# Worked mutations: a nanobody against an EthD family reductase

The target is an EthD family reductase from Dehalococcoidia bacterium.

Target sequence: MLTDMKCLFVVMMDIDEDKEADFNRVYDEEHIPILLQVPGVIDAARFKTSTEGAPKYVAIYEVENADVPESDAFREASDIGEWAPKIRPFTKNRSRIIYERI

Starting nanobody, the first baseline: QVQLVESGGGLVQPGGSLRLSCAASGSISSINAMGWYRQAPGKQRELVAHILGSNITNYADSVKGRFTISRDNAKNTVYLQMNSLKPEDTAVYYCNEVKLRQVGRRKVEVTGSDSWGQGTQVTVSS

The two are predicted to dock like this:
């Protein structure tokens, strides 16, 4: 499985404690399922860390190639539902990084 | 609650075409995902196609390449263009909003709301 991956899209962020329950609910129950419908998104999983100096949350997307996260379909999908109006304004320390397999 | 009314069904010969419409009583611009379902006599209702936003579409294998789902938020309408119709496409067709849920790795379940319209009958016979 890991050996088959060609490209990863890695999104890290923090969220305020009072928004954290809604953030996790919306991310897992709505945002990820919608993004999985985008052409070229193969899989997704979310992780958290207690390591200092890093954002607490990461979403890792397996994608077909580096163009997928920049596609119009991905952008449209990422704005659907509760994420854009209710969650995104409260996210902090966001990074979006594309990694290609060597 | 937005009420949905299906129309555009009818009797058509194999190989023919029909365009179904799903008219909403209110704005559908805030409804994230819309789908078309069908139910043949004695069978369970099945998802035929669904659309997320304006252009993210998915189809059942049995209709890929023949059916096209689209939506027009300005007209509060979702369409199903059905080409190359076959007798096995005979059913009552329903539209509904859909919800997506990740139920496993690389698996997404698609479910409709509990509230269904009367549907529109499509009959394909020679």
């Amino acid at each position: 499985m890991l050996t088959d991956m060609k490209c990863l899209f890695v999104v890290m962020m923090d969220i305020d404690e009072d928004k954290e329950a809604d953030f996790n609910r919306v991310y897992d129950e709505e945002h990820i399922p919608i993004l999985l419908q985008v052409p070229g998104v193969i899989d997704a999983a979310r992780f958290k860390t207690s390591t200092e100096g890093a954002p607490k949350y990461v979403a890792i997307y397996e994608v077909e190639n580096a163009d997928v996260p920049e596609s119009d379909a991905f952008r449209e999908a990422s704005d659907i539902g509760e994420w854009a109006p209710k969650i995104r304004p409260f996210t902090k320390n966001r990074s979006r990084i594309i990694y290609e397999r060597i | 609650q937005v009420q949905l009314v299906e129309s555009g069904g009818g009797l058509v010969q194999p190989g023919g075409s029909l365009r179904l419409s799903c008219a909403a009583s209110g704005s559908i611009s805030s409804i994230n995902a819309m789908g078309w379902y069908r139910q043949a006599p004695g069978k369970q209702r099945e998802l035929v196609a669904h659309i997320l936003g304006s252009n993210i579409t998915n189809y059942a294998d049995s209709v890929k390449g023949r059916f096209t789902i689209s939506r027009d938020n300005a007209k509060n309408t979702v369409y199903l263009q059905m080409n190359s119709l076959k007798p096995e496409d005979t059913a009552v067709y329903y539209c509904n909003e859909v919800k997506l849920r990740q139920v496993g790795r690389r698996k997404v379940e698609v479910t409709g709301s509990d509230s269904w319209g009367q549907g529109t009958q499509v009959t394909v016979s020679s």

Every structure and every effect on binding described here is computed by prediction models, not measured in a laboratory. Residues are numbered sequentially along each chain.

## Q102→R

Binder residue Q102, in CDR3, packs against the target's L36. What happens if this neutral side chain becomes a positively charged arginine?

Prediction: the mutation is expected to be harmless, leaving affinity about the same, so the baseline stays. R102 keeps L36, adds packing on the target's I32, and gains a salt bridge with D43 and a side-chain hydrogen bond to the backbone of A44. The contacts alone don't explain why these additions bring no expected gain.

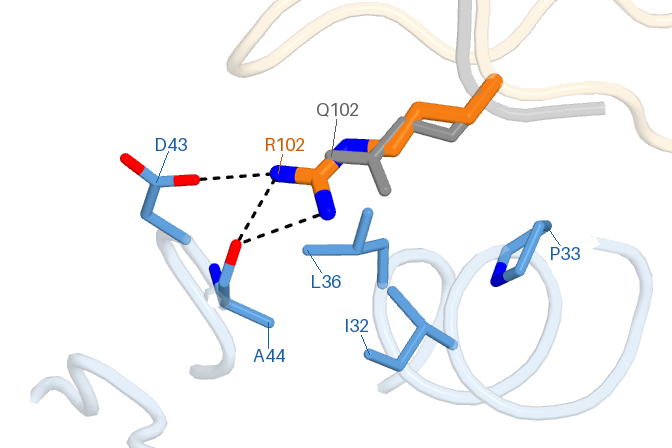
Close-up of Q102→R, with the old side chain gray, the new one orange, and target residues including L36, D43 and A44 blue. These views use one predicted model apiece and draw its polar contacts as dashes; the discussion ignores those that don't recur across predictions.

## G53→D / S54→E / R106→L

In CDR2, the binder's G53 only grazes the target's E76 and I80, while S54 hydrogen-bonds to E76 through both backbone and side chain. In CDR3, R106 forms salt bridges with D43 and E62. Can the interface take two new acids and the loss of an arginine?

Prediction: the candidate is expected to reduce affinity greatly, and the baseline stays. No reliable bound structure emerges, so the new contacts can't be read. Extra negative charge near the target's acidic E76 is one plausible cause, but the three mutations came together and none can be singled out.

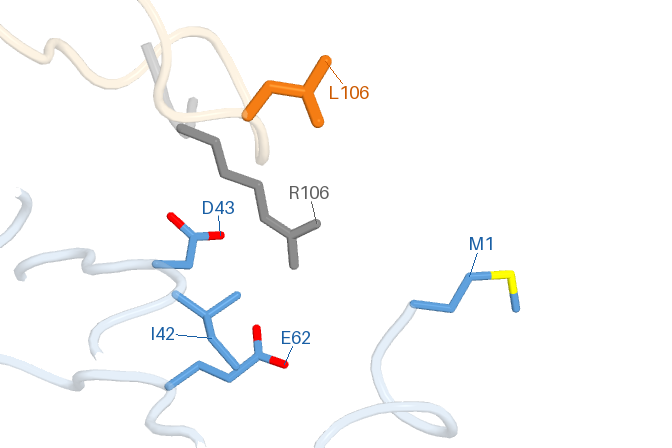
Close-up of R106→L, with target residues M1, I42, D43 and E62.

## N55→S

N55, in CDR2, hydrogen-bonds to the target's E76. Is the shorter serine enough here?

Prediction: yes, the mutation is predicted to be helpful, and N55→S joins the baseline. S55 still hydrogen-bonds to E76. Around it, the binder's L52 gains packing on the target's I80, I56 on E76, and L100 on Q37. A plausible reading is that the smaller polar side chain keeps the key bond while letting its neighbors settle closer.

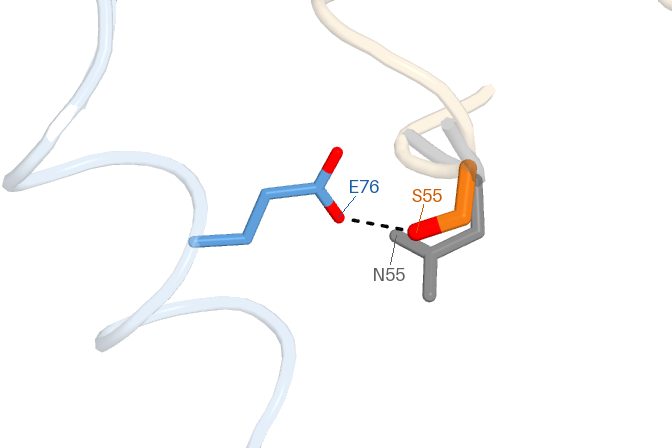
Close-up of N55→S beside the target's E76.

## I31→D

I31, in CDR1, has no steady contact with the target. Is it therefore free to become an aspartate?

Prediction: no, this mutation is expected to reduce affinity, and the baseline stays. D31 does pack on the target's I80 and G81, but neighboring N32 loses its hydrogen bond to E30 and its packing on I80. A charged side chain is probably a poor partner for greasy I80.

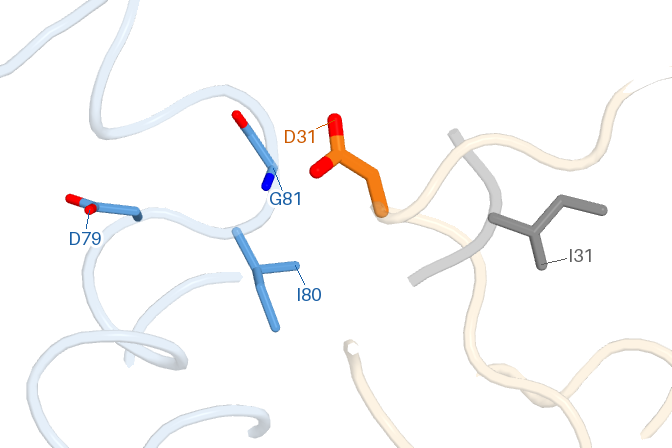
Close-up of I31→D, the old binder laid onto the new pose, with target residues D79, I80 and G81.

## L52→T / S54→E / L100→I

The binder's L52 packs on the target's I34, Q37 and I80, S54 hydrogen-bonds to E76, and L100, in CDR3, packs on P33 and Q37. Would a more polar residue 52, an acid at 54 and a reshaped greasy residue at 100 work together?

Prediction: the candidate is predicted to be very harmful, and the baseline stays. Again no trustworthy pose is found. Threonine is smaller and more polar than leucine, so weaker packing at position 52 may contribute, though the trio can't be untangled.

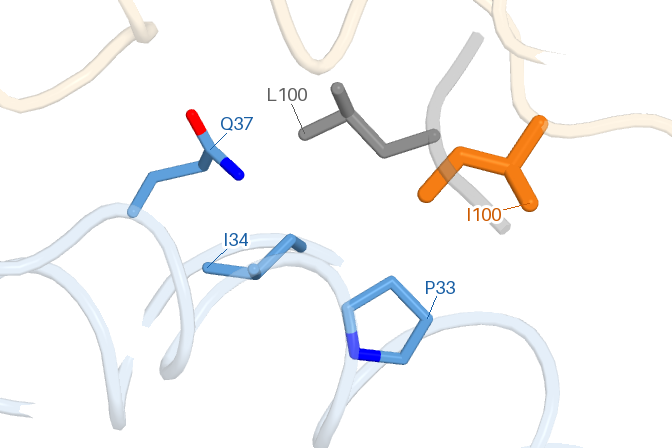
Close-up of L100→I, the variant laid onto the earlier design's pose, with target residues P33, I34 and Q37.

## I28→L

I28, in CDR1, makes no steady contact with the target. Does swapping it for leucine matter?

Prediction: hardly; the mutation is expected to be harmless, and the baseline stays. L28 is equally detached, and the only listed change is that the binder's I56 no longer packs on the target's E76. The result fits a swap between similar greasy side chains away from the interface.

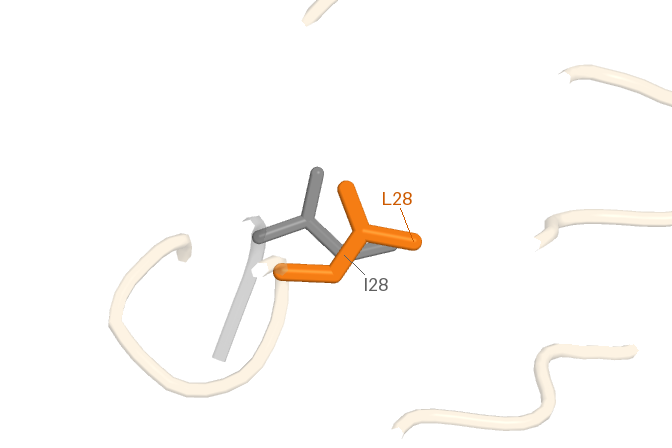
Close-up of I28→L, where no target residue is close enough to be drawn.

## I56→S / V108→Y

I56, in CDR2, packs on the target's Q37, A73, E76 and A77; V108, in CDR3, packs on L36. What if the first becomes small and polar and the second large and aromatic?

Prediction: affinity is expected to fall sharply, so the baseline stays. No dependable pose remains to show the new contacts. Serine offers little greasy surface to replace isoleucine against the two alanines, a likely part of the loss, but V108→Y may share the blame.

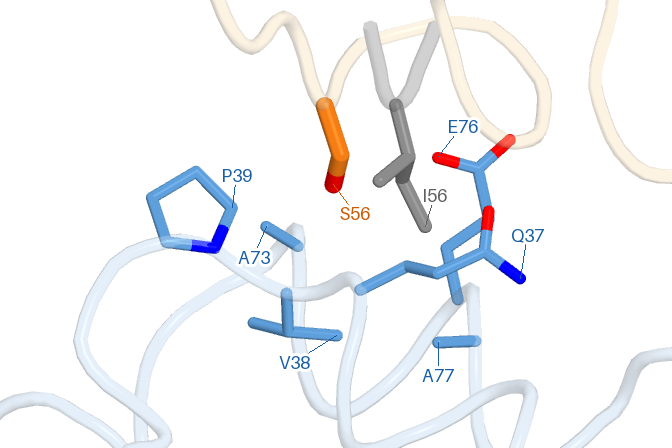
Close-up of I56→S, with target residues including Q37, A73, E76 and A77.

## S54→E / L100→F

S54 hydrogen-bonds to the target's E76 through its backbone and side chain, and L100 packs on P33 and Q37. Can the binder afford an acid facing an acid if residue 100 becomes aromatic?

Prediction: it can; the pair is expected to enhance affinity, and both mutations join the baseline. E54 keeps the backbone bond to E76 but not the side-chain one, and F100 still packs on P33 and Q37. These contacts don't explain the gain, and neither mutation can claim it alone.

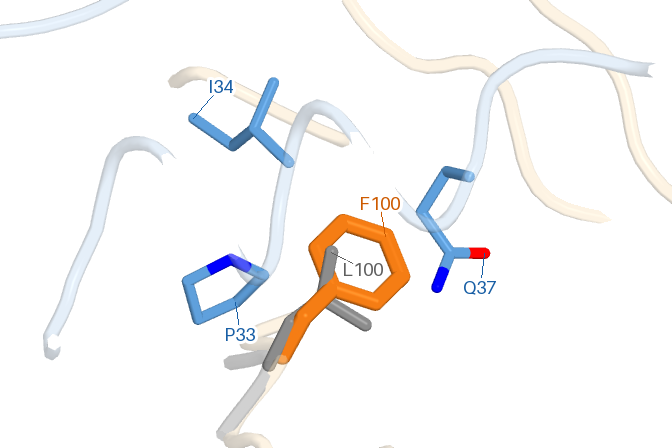
Close-up of L100→F, with target residues P33, I34 and Q37.

## I31→D on the updated baseline

I31 still has no steady target contact. Does aspartate fare differently now that the binder carries E54 and F100?

Prediction: it fares worse still, with a large expected loss of affinity, and the baseline stays. D31 packs on the target's I80 and I56 gains packing on Q37, yet N32 again loses its hydrogen bond to E30 and its packing on I80. As before, a charge beside greasy I80 seems a poor match.

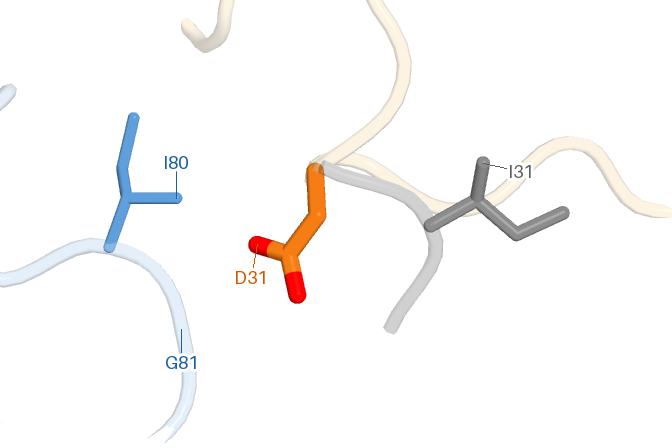
Close-up of I31→D on the updated baseline, with target residues I80 and G81.

## Q102→R on the updated baseline

Q102 now packs on the target's L36 and hydrogen-bonds to the backbone of A44. Is an added positive charge worth more here?

Prediction: not noticeably; the mutation is predicted to be harmless, and the baseline stays. R102 keeps both contacts and adds a salt bridge with D43, while the binder's R106 loses its packing on I42. The new charge pairing may simply be offset by that loss.

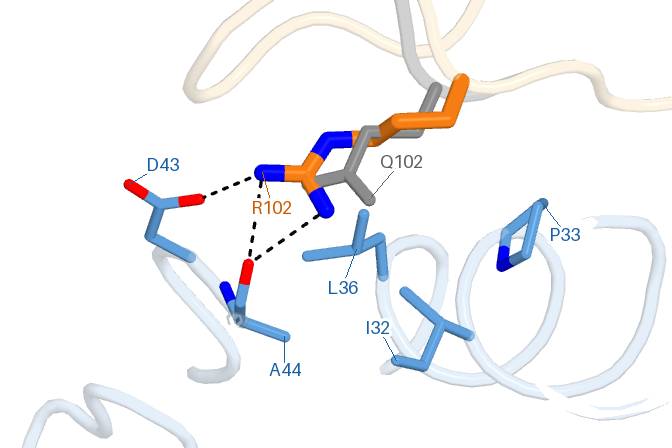
Close-up of Q102→R on the updated baseline, with target residues including L36, D43 and A44.

## L52→M / E54→L / R105→Y

L52 packs on the target's I34, Q37 and I80, E54 holds E76 through its backbone, and R105, in CDR3, lightly touches M1 and D43. Can all three side chains change at once?

Prediction: apparently so; the candidate is expected to bind about as well, and the baseline stays. M52 keeps all three of its partners and L54 keeps the backbone bond. Y105 gains a side-chain hydrogen bond to the backbone of M1, while F100 loses P33. Methionine is greasy and close to leucine in size, which probably helps position 52 tolerate it.

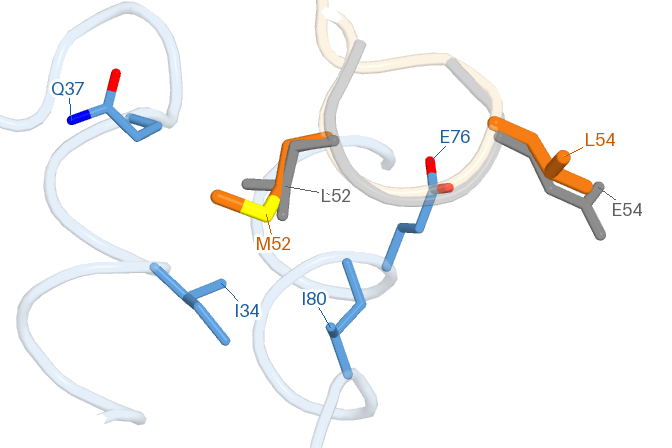
Close-up of L52→M / E54→L, with target residues I34, Q37, E76 and I80.

## F100→I / R101→D / R106→L

F100 packs on the target's P33 and Q37, and R101 merely brushes P33. R106 packs on I42 and D43, bonds to D43 through its backbone, and forms a salt bridge with E62. What follows from trimming the aromatic ring and removing two positive charges?

Prediction: the candidate is expected to enhance affinity, and all three mutations join the baseline. I100 keeps P33 and Q37, D101 still only brushes P33, and L106 gives up R106's contacts for a light touch on Q37. The whole pose shifts: I31 now packs on I34, I56 gains Q37, and Q102 moves from L36 to E29, while N32 loses E30 and I80. Greasy packing by I31 may help repay the lost charge pairs, but the gain belongs to the set.

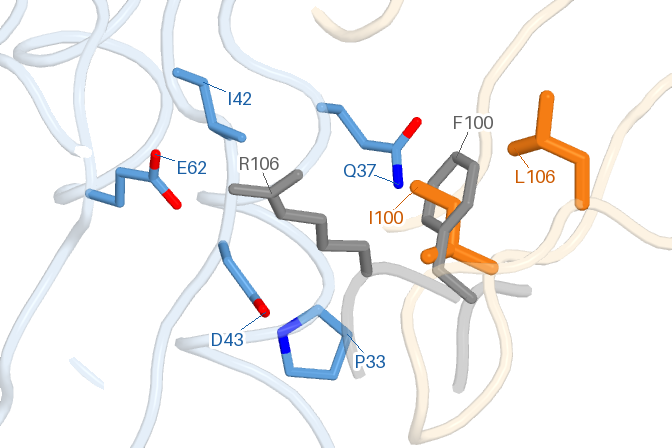
Close-up of F100→I / R106→L, with target residues P33, Q37, I42, D43 and E62.

## L52→Y

L52 packs on the target's I34, Q37 and I80. Would a large aromatic side chain cover them better?

Prediction: no, this single mutation is predicted to be very harmful, and the baseline stays. Y52 keeps I34 and I80 but loses Q37; nearby, I31 loses I34 and Q102 loses E29. Tyrosine's extra bulk probably disturbs the packing around it.

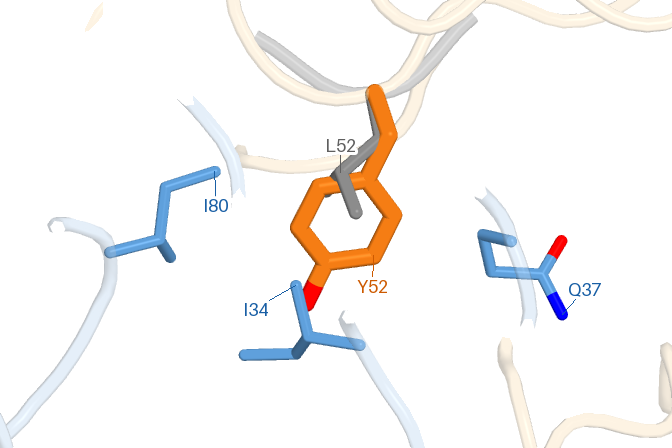
Close-up of L52→Y, with target residues I34, Q37 and I80.

## E54→K / N58→L

E54 bonds to the target's E76 through its backbone, and the side chain of N58, also in CDR2, hydrogen-bonds to the backbone of Q37. Does a lysine facing E76 make up for a greasy residue 58?

Prediction: it does not; a large loss of affinity is expected, and the baseline stays. K54 retains the backbone bond but shows no new side-chain contact. L58 has no steady contact, and H50 loses its hydrogen bond to Q37. Leucine's side chain can't hydrogen-bond, which likely hurts at position 58, although the two mutations weren't separated.

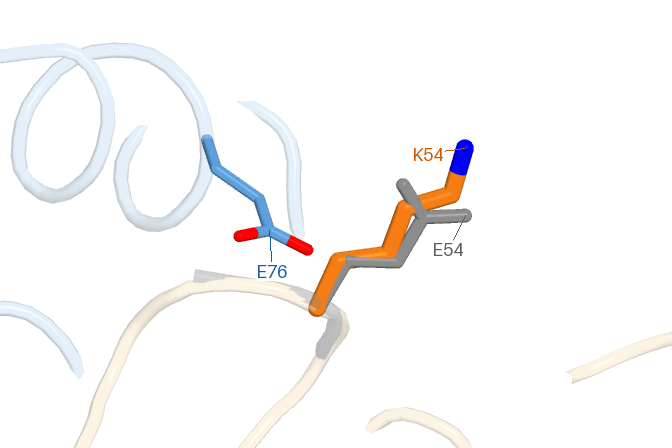
Close-up of E54→K beside the target's E76.

## I31→F / D101→G / G104→M

I31 now packs on the target's E30, I34 and I80. D101 brushes P33, and G104, in CDR3, bonds to Q37 through its backbone. Can positions 31 and 104 hold larger side chains?

Prediction: the candidate is expected to reduce affinity greatly, and the baseline stays. F31 and M104 both lose steady contact, and G101 still only brushes P33. V108 gains packing on P33 and L36, evidently too little to compensate. Added size at 31 and 104 may be the difficulty, though their shares are unknown.

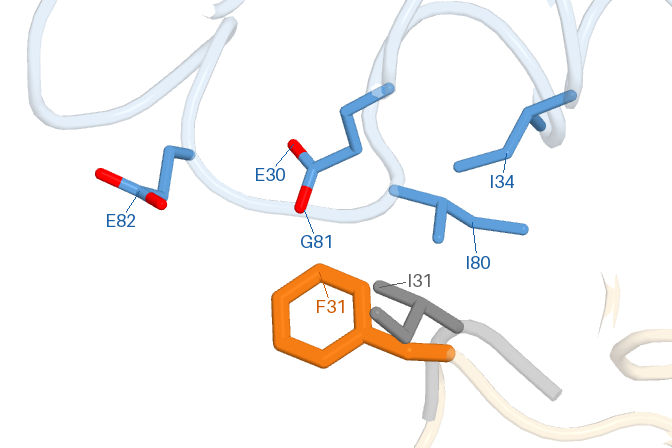
Close-up of I31→F, with target residues including E30, I34 and I80.

## I31→R / I100→W

I31 packs on the target's E30, I34 and I80, and I100 on P33 and Q37. Is a charge partner for E30, plus a broad aromatic at 100, a good trade?

Prediction: it is a poor one, with a strongly harmful effect predicted, and the baseline stays. R31 forms a salt bridge with E30 but gives up I34 and I80. W100 packs on P33 and I34 rather than Q37, and H50 and G104 also lose Q37. One charge pair probably doesn't replace the greasy packing, though W100 may also contribute.

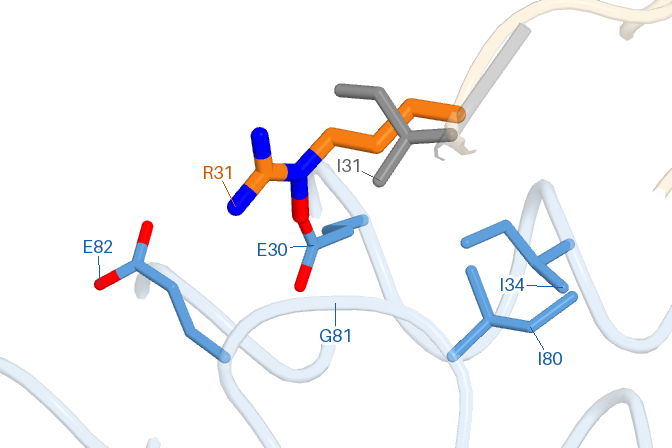
Close-up of I31→R, with target residues including E30, I34 and I80.

## I31→P / I56→V

I31 packs on the target's E30, I34 and I80; I56 packs on Q37, V38, A73, E76 and A77. Do slightly smaller greasy residues suffice?

Prediction: they don't; affinity is expected to drop sharply, and the baseline stays. P31 keeps only I34, and V56 loses only E76. Less greasy surface may be part of the reason, but these modest changes don't fully explain so large a loss.

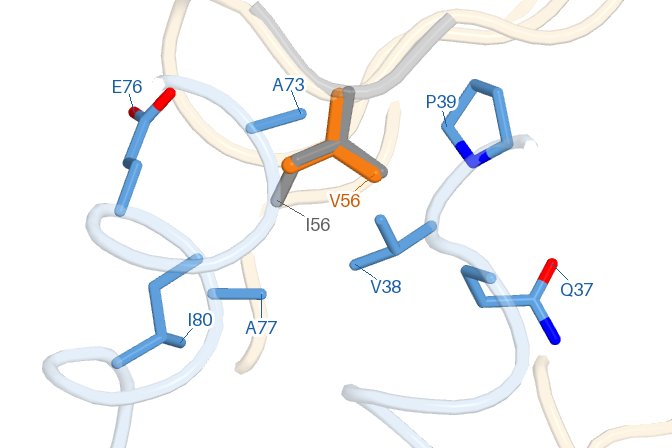
Close-up of I56→V, with target residues including Q37, A73, E76 and A77.

## The overall best

The best design is the baseline formed at F100→I / R101→D / R106→L. It also carries N55→S and S54→E, and is predicted to bind far better than the starting nanobody, with moderate confidence in its modelled interface.

Final sequence: QVQLVESGGGLVQPGGSLRLSCAASGSISSINAMGWYRQAPGKQRELVAHILGESITNYADSVKGRFTISRDNAKNTVYLQMNSLKPEDTAVYYCNEVKIDQVGRLKVEVTGSDSWGQGTQVTVSS

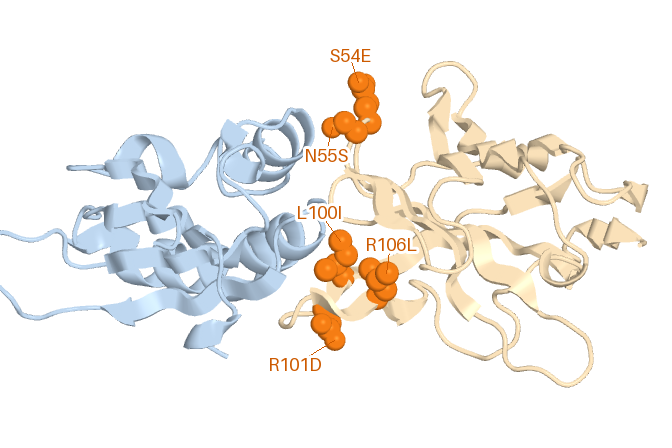
The whole final complex, with the target pale blue, the binder pale orange, and side chains that differ from the start as orange spheres.

## What this target wants from a binder

The predictions favor a greasy core ringed by hydrogen bonds. In the final pose, the binder's I31, L52, I56 and I100 cover the target's P33, I34, Q37, A73, A77 and I80. Position 31 favors isoleucine: aspartate alone is predicted to hurt twice, and phenylalanine, arginine and proline all appear in losing sets. Position 52 wants a flexible, mid-sized greasy side chain. Leucine serves, methionine is tolerated within a set, and tyrosine alone is harmful. Isoleucine looks best at 56, since serine and valine both occur in losing sets. Position 100 is less settled: phenylalanine and isoleucine each appear in a helpful set, but isoleucine also appears in a harmful one, as does tryptophan.

Around this core, small, polar S55 suits the target's E76, the one clear gain from a single mutation. Position 54 holds E76 through its backbone, so its side chain seems less decisive. H50 and N58 should stay able to hydrogen-bond to Q37, and G104 is best left as glycine, though N58 and G104 were changed only alongside other residues.

What to avoid, the predictions suggest, is charge at position 31, bulk at 52, and reliance on salt bridges alone. Arginine at 102 gains one with D43 for no expected benefit, and the best design does without those of R106.